Q: The target is a pentapeptide repeat-containing protein from Paludibaculum.

Target sequence: MANPEHLYILQQGVPGWNNWRSRNPEDRPDFSGADLVGKDLSGADLSRGNFQGADLTGANLTGCDLRVANLTAARLPAAILIRANLGLADLIDADLRAANLTSACLNGANLRRADLSESTLFETDLSRARLIDTRLSKADLKRADLRGAVLV

Starting nanobody, numbered sequentially along the chain: EVQLQASGGGLVQAGGSLRLSCAASGSGYKLHLVAWYRQSPGKERELVAKSAGIFTKYADSVKGRFTISNDAAKNTVDLQMNSLKPEDTAVYYCNANLLPGNPLDGNMINVWGQGTQVTVSS

Predicted structure:
Amino acid sequence: MANPEHLYILQQGVPGWNNWRSRNPEDRPDFSGADLVGKDLSGADLSRGNFQGADLTGANLTGCDLRVANLTAARLPAAILIRANLGLADLIDADLRAANLTSACLNGANLRRADLSESTLFETDLSRARLIDTRLSKADLKRADLRGAVLV
Amino acid sequence: EVQLQASGGGLVQAGGSLRLSCAASGSGYKLHLVAWYRQSPGKERELVAKSAGIFTKYADSVKGRFTISNDAAKNTVDLQMNSLKPEDTAVYYCNANLLPGNPLDGNMINVWGQGTQVTVSS
């Protein structure tokens, strides 16, 4: 269950959220199960955040730091993840259908059973990502980096 | 300059249908996520439906009766309202997140349309 204080701070705006993060480096953000549909979170420091089961449908996550985030079973269809950093993120069972991951970093991310159907993965860094049982129907993988990715 | 135009309201008897439309106009922005809200007198504005393309969410009170559809060529999103009840009477507002046409530009903006009255008589 999401932390109400974290939700309140985030809802006041990304600059205030980032300031709070810099002052509270040991706190782990908790947005598990949160309704974040369509929220503009561009540029937010969401590293190590818990988004398990959160609904991020259509959210703007452009330029977000999501390194080491838990996005297990998160809903991110149509999310905008342009230049987002998802290095080492856990995306097991995540719904990323039609998401825009242009120039995003997913280095070492775990995408087992994630659905990336119809997503844009143009120039996306998927090096060392785990793509086991990942759906990629109609995904645009032009210029994506798949070196060291695990596909089986 | 980006504007949202909401239209299609009116008076209808209970059990009837109306179709609302939300259209974006202006310089190069495209609908990304559209939400329909409604507000009855004396009540807070409430969410009716959201859509990001084919990915939709409906309030429980309208599920099964209302349907969102989109037309990307016209940059519009419609709300088809069937089996209308007197409690659906409200001013309906569309709200949209819009993205520039450039696929590398994540500069999203949020815009409200003007309200359109829906009145359902018993």

A: Every structure and binding effect discussed here is computed, and none is measured.

Q: What does A52I/K57W/G106L do to the nanobody?

A: It is predicted to impair binding severely. In the parent's CDR2, Ala52 grazes target Thr57 and Ala78, and Lys57 forms a salt bridge with target Asp35. In CDR3, the Gly106 backbone hydrogen-bonds to target Asn60. The swaps add bulk and remove a charge, but the candidate has no reliable pose to show which matters.

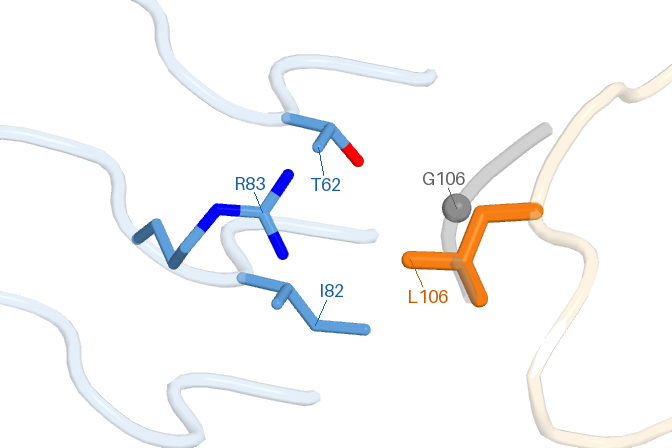
G106L near target Thr62, Ile82 and Arg83, with the old side chain gray, the new one orange and target residues blue. Dashes in these pictures mark polar contacts in a single prediction; the discussion ignores those that don't recur across predictions.

Q: And H32V, in CDR1?

A: This is expected to be a much weaker binder. The parent's His32 hydrogen-bonds to the backbone of target Gly58 and Ala78, and rests against both and Ile80. Valine is shorter and its side chain cannot hydrogen-bond, which probably explains why no convincing pose emerges.

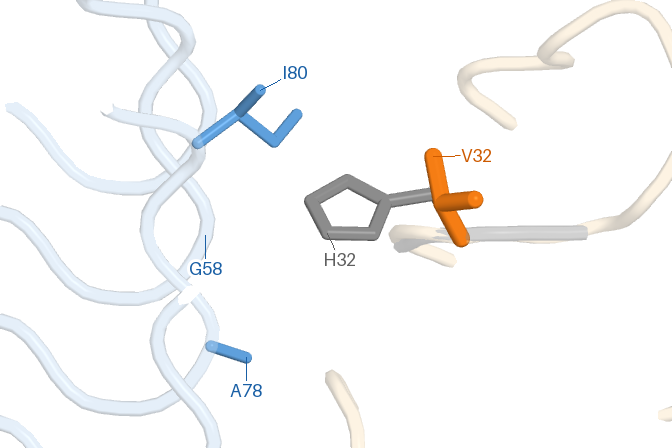
H32V laid onto the parent's pose, beside target Gly58, Ala78 and Ile80.

Q: How does M108L, in CDR3, fare?

A: It is predicted to weaken binding greatly. Met108 lies against target Asp40 and Asn60; leucine keeps Asn60 but trades Asp40 for Ile80. Binder Leu33 gains contact with target Gly38, while binder His32 loses its hold on Ala78. The branched side chain may fit less well than flexible methionine, disturbing CDR1.

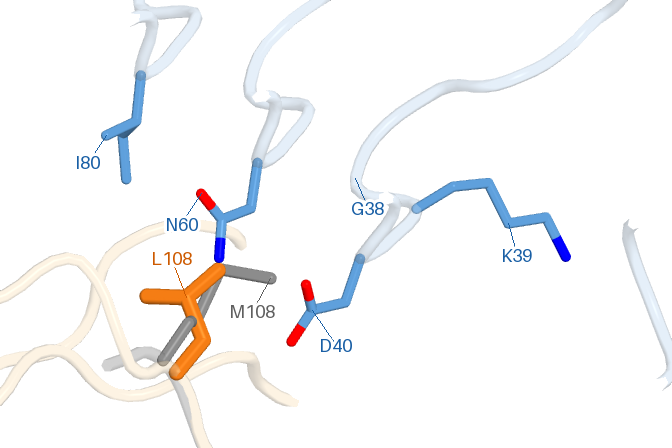
M108L among target Gly38, Asp40, Asn60 and Ile80.

Q: What about D105V, in the same loop?

A: By the model, it is less likely to bind. Asp105 only brushes target Ile82, and valine makes no lasting contact. Binder Leu104 moves from target Thr102 to Arg83, and binder Gly106 loses its bond to Asn60, so aspartate may help shape the loop.

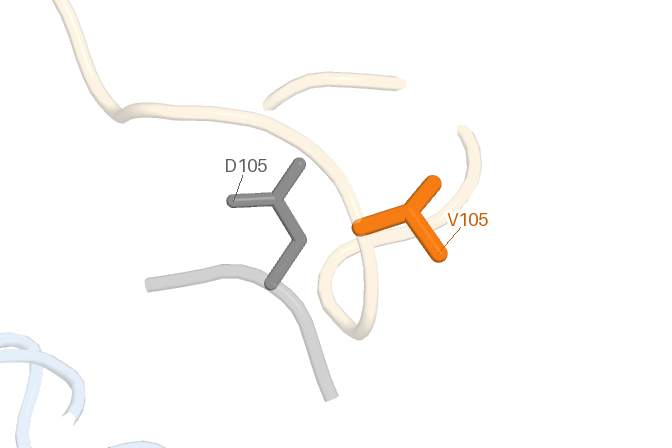
D105V, with the parent laid onto the new pose and no target residue close enough to draw.

Q: What happens with G53K/I54E, in CDR2?

A: The pair is predicted to improve binding, and this candidate becomes the parent. Neither original residue touches the target consistently. Lys53 now leans on target Ala78, while Glu54 sits near the like-charged target Glu118. The added packing may outweigh that repulsion, though neither swap is tested alone.

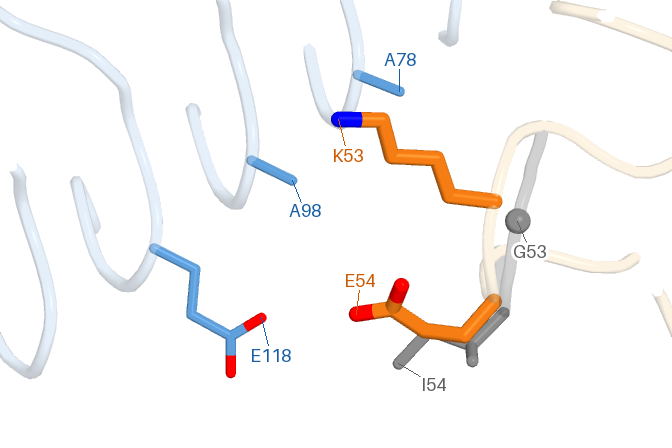
G53K/I54E near target Ala78, Ala98 and Glu118.

Q: And N97S/G106S, both in CDR3?

A: A much weaker binder is expected. Ser97 keeps asparagine's hydrogen bond to the target Gly38 backbone. Ser106 keeps the bond to Asn60 and adds packing and hydrogen bonding with target Thr62, while binder Lys50 gains a salt bridge to Asp35. However, binder His32 loses its bond to Ala78, Pro103 its bond to Asn100, and Leu104 its packing on Thr102. The gains seem to cost the wider fit.

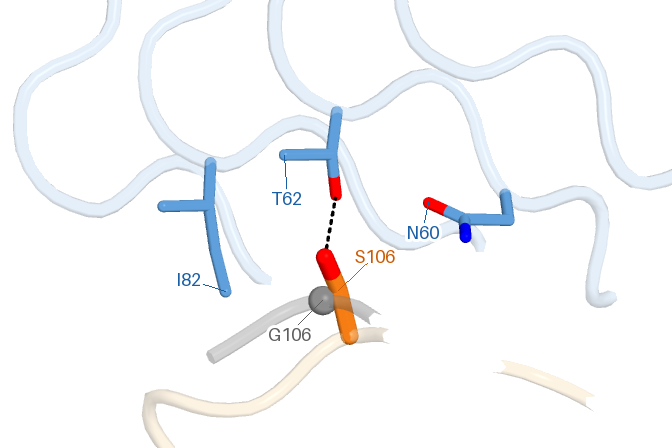
G106S beside target Asn60, Thr62 and Ile82.

Q: What comes of K57D/L104I/G106P?

A: These swaps are predicted to impair binding heavily, leaving no dependable pose. In this parent, Lys57 pairs with target Asp55, near the like-charged Arg75; aspartate could repel Asp55. Binder Leu104 packs against target Thr102 and bonds through its backbone to Arg83. Isoleucine and proline might distort that stretch of CDR3, including the Gly106 bond to Asn60.

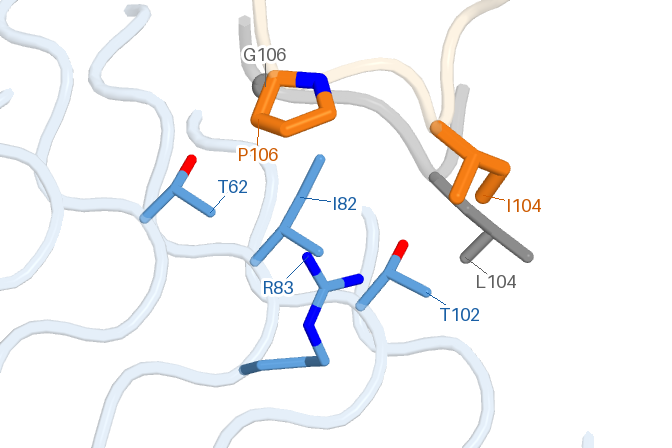
G106P and L104I near target Thr62, Ile82, Arg83 and Thr102.

Q: How about F55W/L104I/G106I?

A: The model makes this candidate far less likely to bind. The parent's Phe55, in CDR2, nestles against target Pro77, Ala78, Arg97 and Ala98. Tryptophan may be too large there, and the isoleucines may strain CDR3 where it meets target Arg83 and Asn60. With no trustworthy pose, the cause stays open.

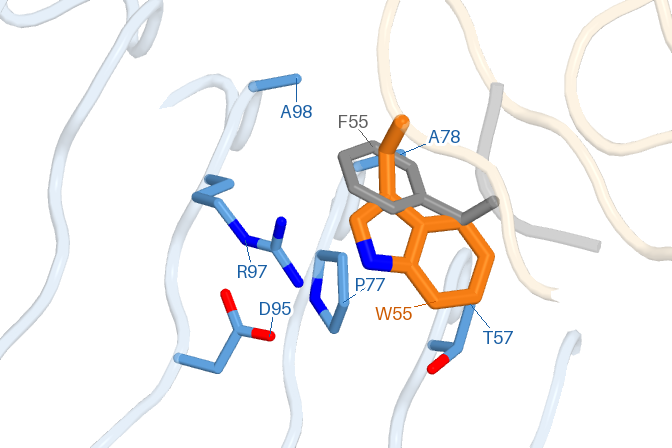
F55W near target Pro77, Ala78, Arg97 and Ala98.

Q: What does L104F do?

A: It is predicted to strengthen binding, and it is carried forward. Phenylalanine keeps leucine's backbone bond to target Arg83 and its packing on Thr102, and also reaches target Phe122. The larger aromatic ring probably helps by covering more hydrophobic surface without disturbing existing contacts.

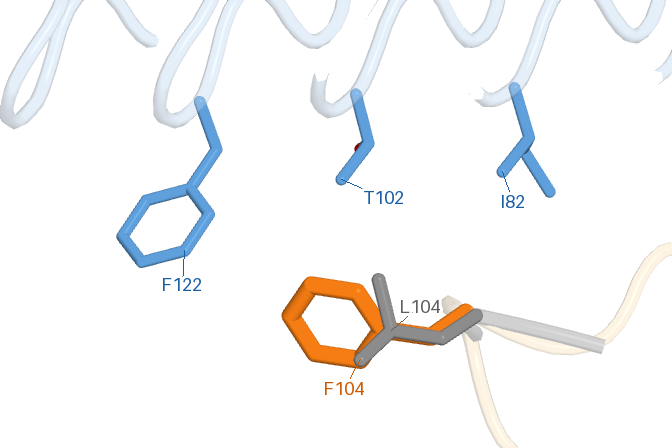
L104F beside target Ile82, Thr102 and Phe122.

Q: And K57N/M108H?

A: Binding is predicted to weaken sharply, and no credible pose is found. Asparagine cannot form Lys57's salt bridge with target Asp55, and histidine puts a rigid polar ring where methionine lies along target Asp40 and Asn60. Either could be responsible.

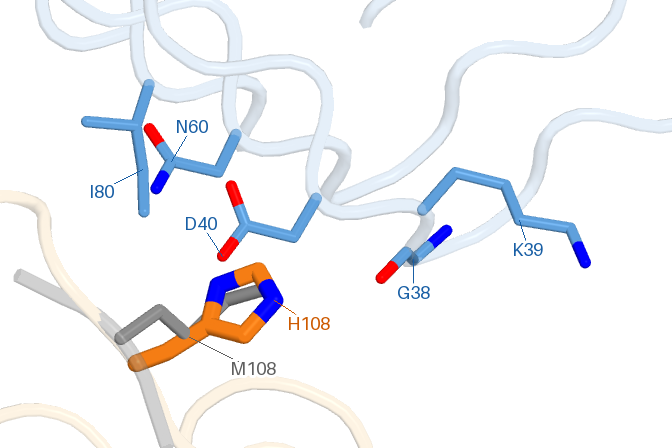
M108H among target Gly38, Asp40, Asn60 and Ile80.

Q: What is the effect of Y58F/P103I/N107R?

A: This candidate is expected to be a stronger binder and takes over as the parent. Binder positions 58 and 107 make no persistent target contact before or after. Ile103 keeps proline's backbone bond to target Asn100, adds another to Thr102, and packs against Thr120 and Phe122. Replacing proline frees a backbone NH and here extends the hydrophobic contact, a plausible explanation, although the swap is not isolated.

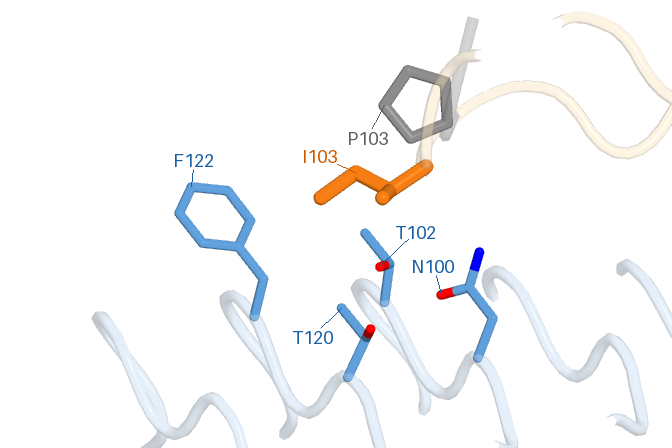
P103I beside target Asn100, Thr102, Thr120 and Phe122.

Q: How does K50F/F55M/I103A turn out?

A: It is far less likely to bind, by the model, and has no well-defined pose. The parent's Lys50, in CDR2, rests on target Val37, where a ring may fit poorly. Methionine lacks Phe55's flat face for target Pro77 and Arg97, and alanine is probably too short to reach Thr120 and Phe122. Their separate effects are unknown.

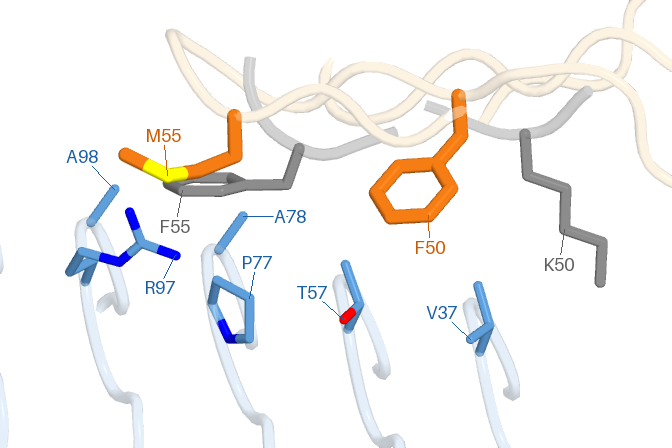
F55M and K50F near target Val37, Pro77, Ala78, Arg97 and Ala98.

Q: What about L33N/G106L?

A: The pair is predicted to impair binding badly, again without a reliable pose. In CDR1, polar asparagine replaces a leucine that contacts hydrophobic target Val37. Leucine at binder position 106 may crowd the loop where glycine bonds to target Asn60.

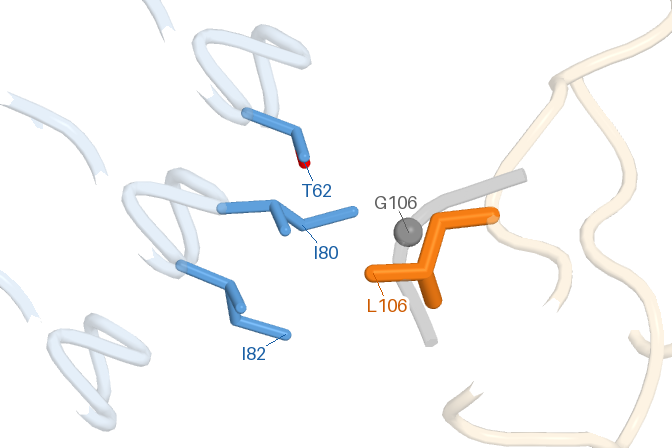
G106L near target Thr62, Ile80 and Ile82.

Q: And F55V/K57D/D105N?

A: This is expected to bind much more weakly. Val55 keeps target Pro77 and Arg97 but loses Ala78 and Ala98. Asp57 gives up lysine's salt bridges to target Asp35 and Asp55, and Asn105 no longer grazes Ile82. The pose shifts: binder Lys53 meets Ala98, Phe104 meets Thr62, and Ile103 meets Asn60 while losing Thr120 and its backbone bonds. Weaker CDR2 anchoring may let the nanobody slide.

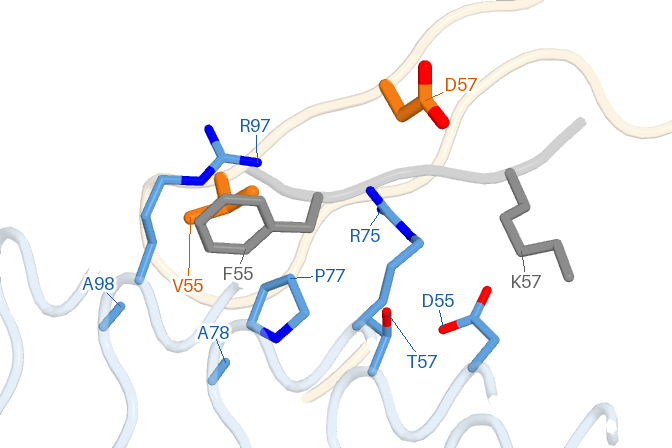
F55V and K57D near target Asp55, Arg75, Pro77, Ala78, Arg97 and Ala98.

Q: What does K53L/L99F/I103L do?

A: It is predicted to weaken binding substantially. Leu53 still touches target Ala78, and Phe99, in CDR3, adds Asn60 to leucine's contact with Ile80. But Leu103 holds none of isoleucine's contacts. Binder Phe104 also loses target Phe122, Met108 loses Asn60, and His32 loses its bond to Gly58. Either CDR3 swap could be displacing the loop.

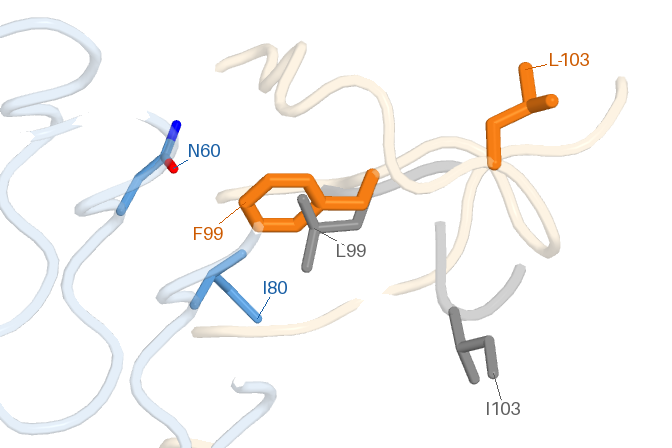
I103L and L99F near target Asn60 and Ile80, with the parent laid onto the new pose.

Q: Which design comes out best?

A: The one carrying G53K/I54E/Y58F/P103I/L104F/N107R. It is expected to be a much stronger binder than the start, and its interface is modelled with confidence.

Final sequence: EVQLQASGGGLVQAGGSLRLSCAASGSGYKLHLVAWYRQSPGKERELVAKSAKEFTKFADSVKGRFTISNDAAKNTVDLQMNSLKPEDTAVYYCNANLLPGNIFDGRMINVWGQGTQVTVSS

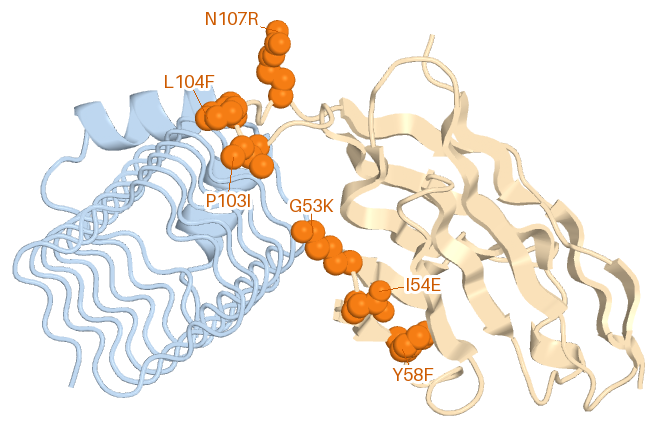
The final complex, with the target pale blue, the binder pale orange and side chains that differ from the start as orange spheres.

Q: What does this target want from a binder?

A: The predictions favor a binder that spans its loops with histidine at 32, hydrogen-bonding to the target backbone at Gly58 and Ala78, and flexible methionine at 108 against Asp40 and Asn60. They also favor hydrophobic cover for target Thr102, Thr120 and Phe122, supplied by binder Phe104 and probably Ile103, whose backbones add hydrogen bonds. Single swaps support His32, Met108 and Phe104, as well as Asp105, which may shape CDR3.

With evidence only from combined swaps, they favor binder Phe55 against target Pro77, Ala78, Arg97 and Ala98, positive Lys57 facing Asp35 and Asp55, and Lys53 on Ala78. Binder Leu33 and Lys50 cover target Val37, Leu99 covers Ile80, and Asn97 bonds to Gly38.

The predictions argue for avoiding a lost or reversed charge at binder position 57, anything larger than glycine at 106, and new contacts that come at the expense of His32 or the CDR3 backbone bonds.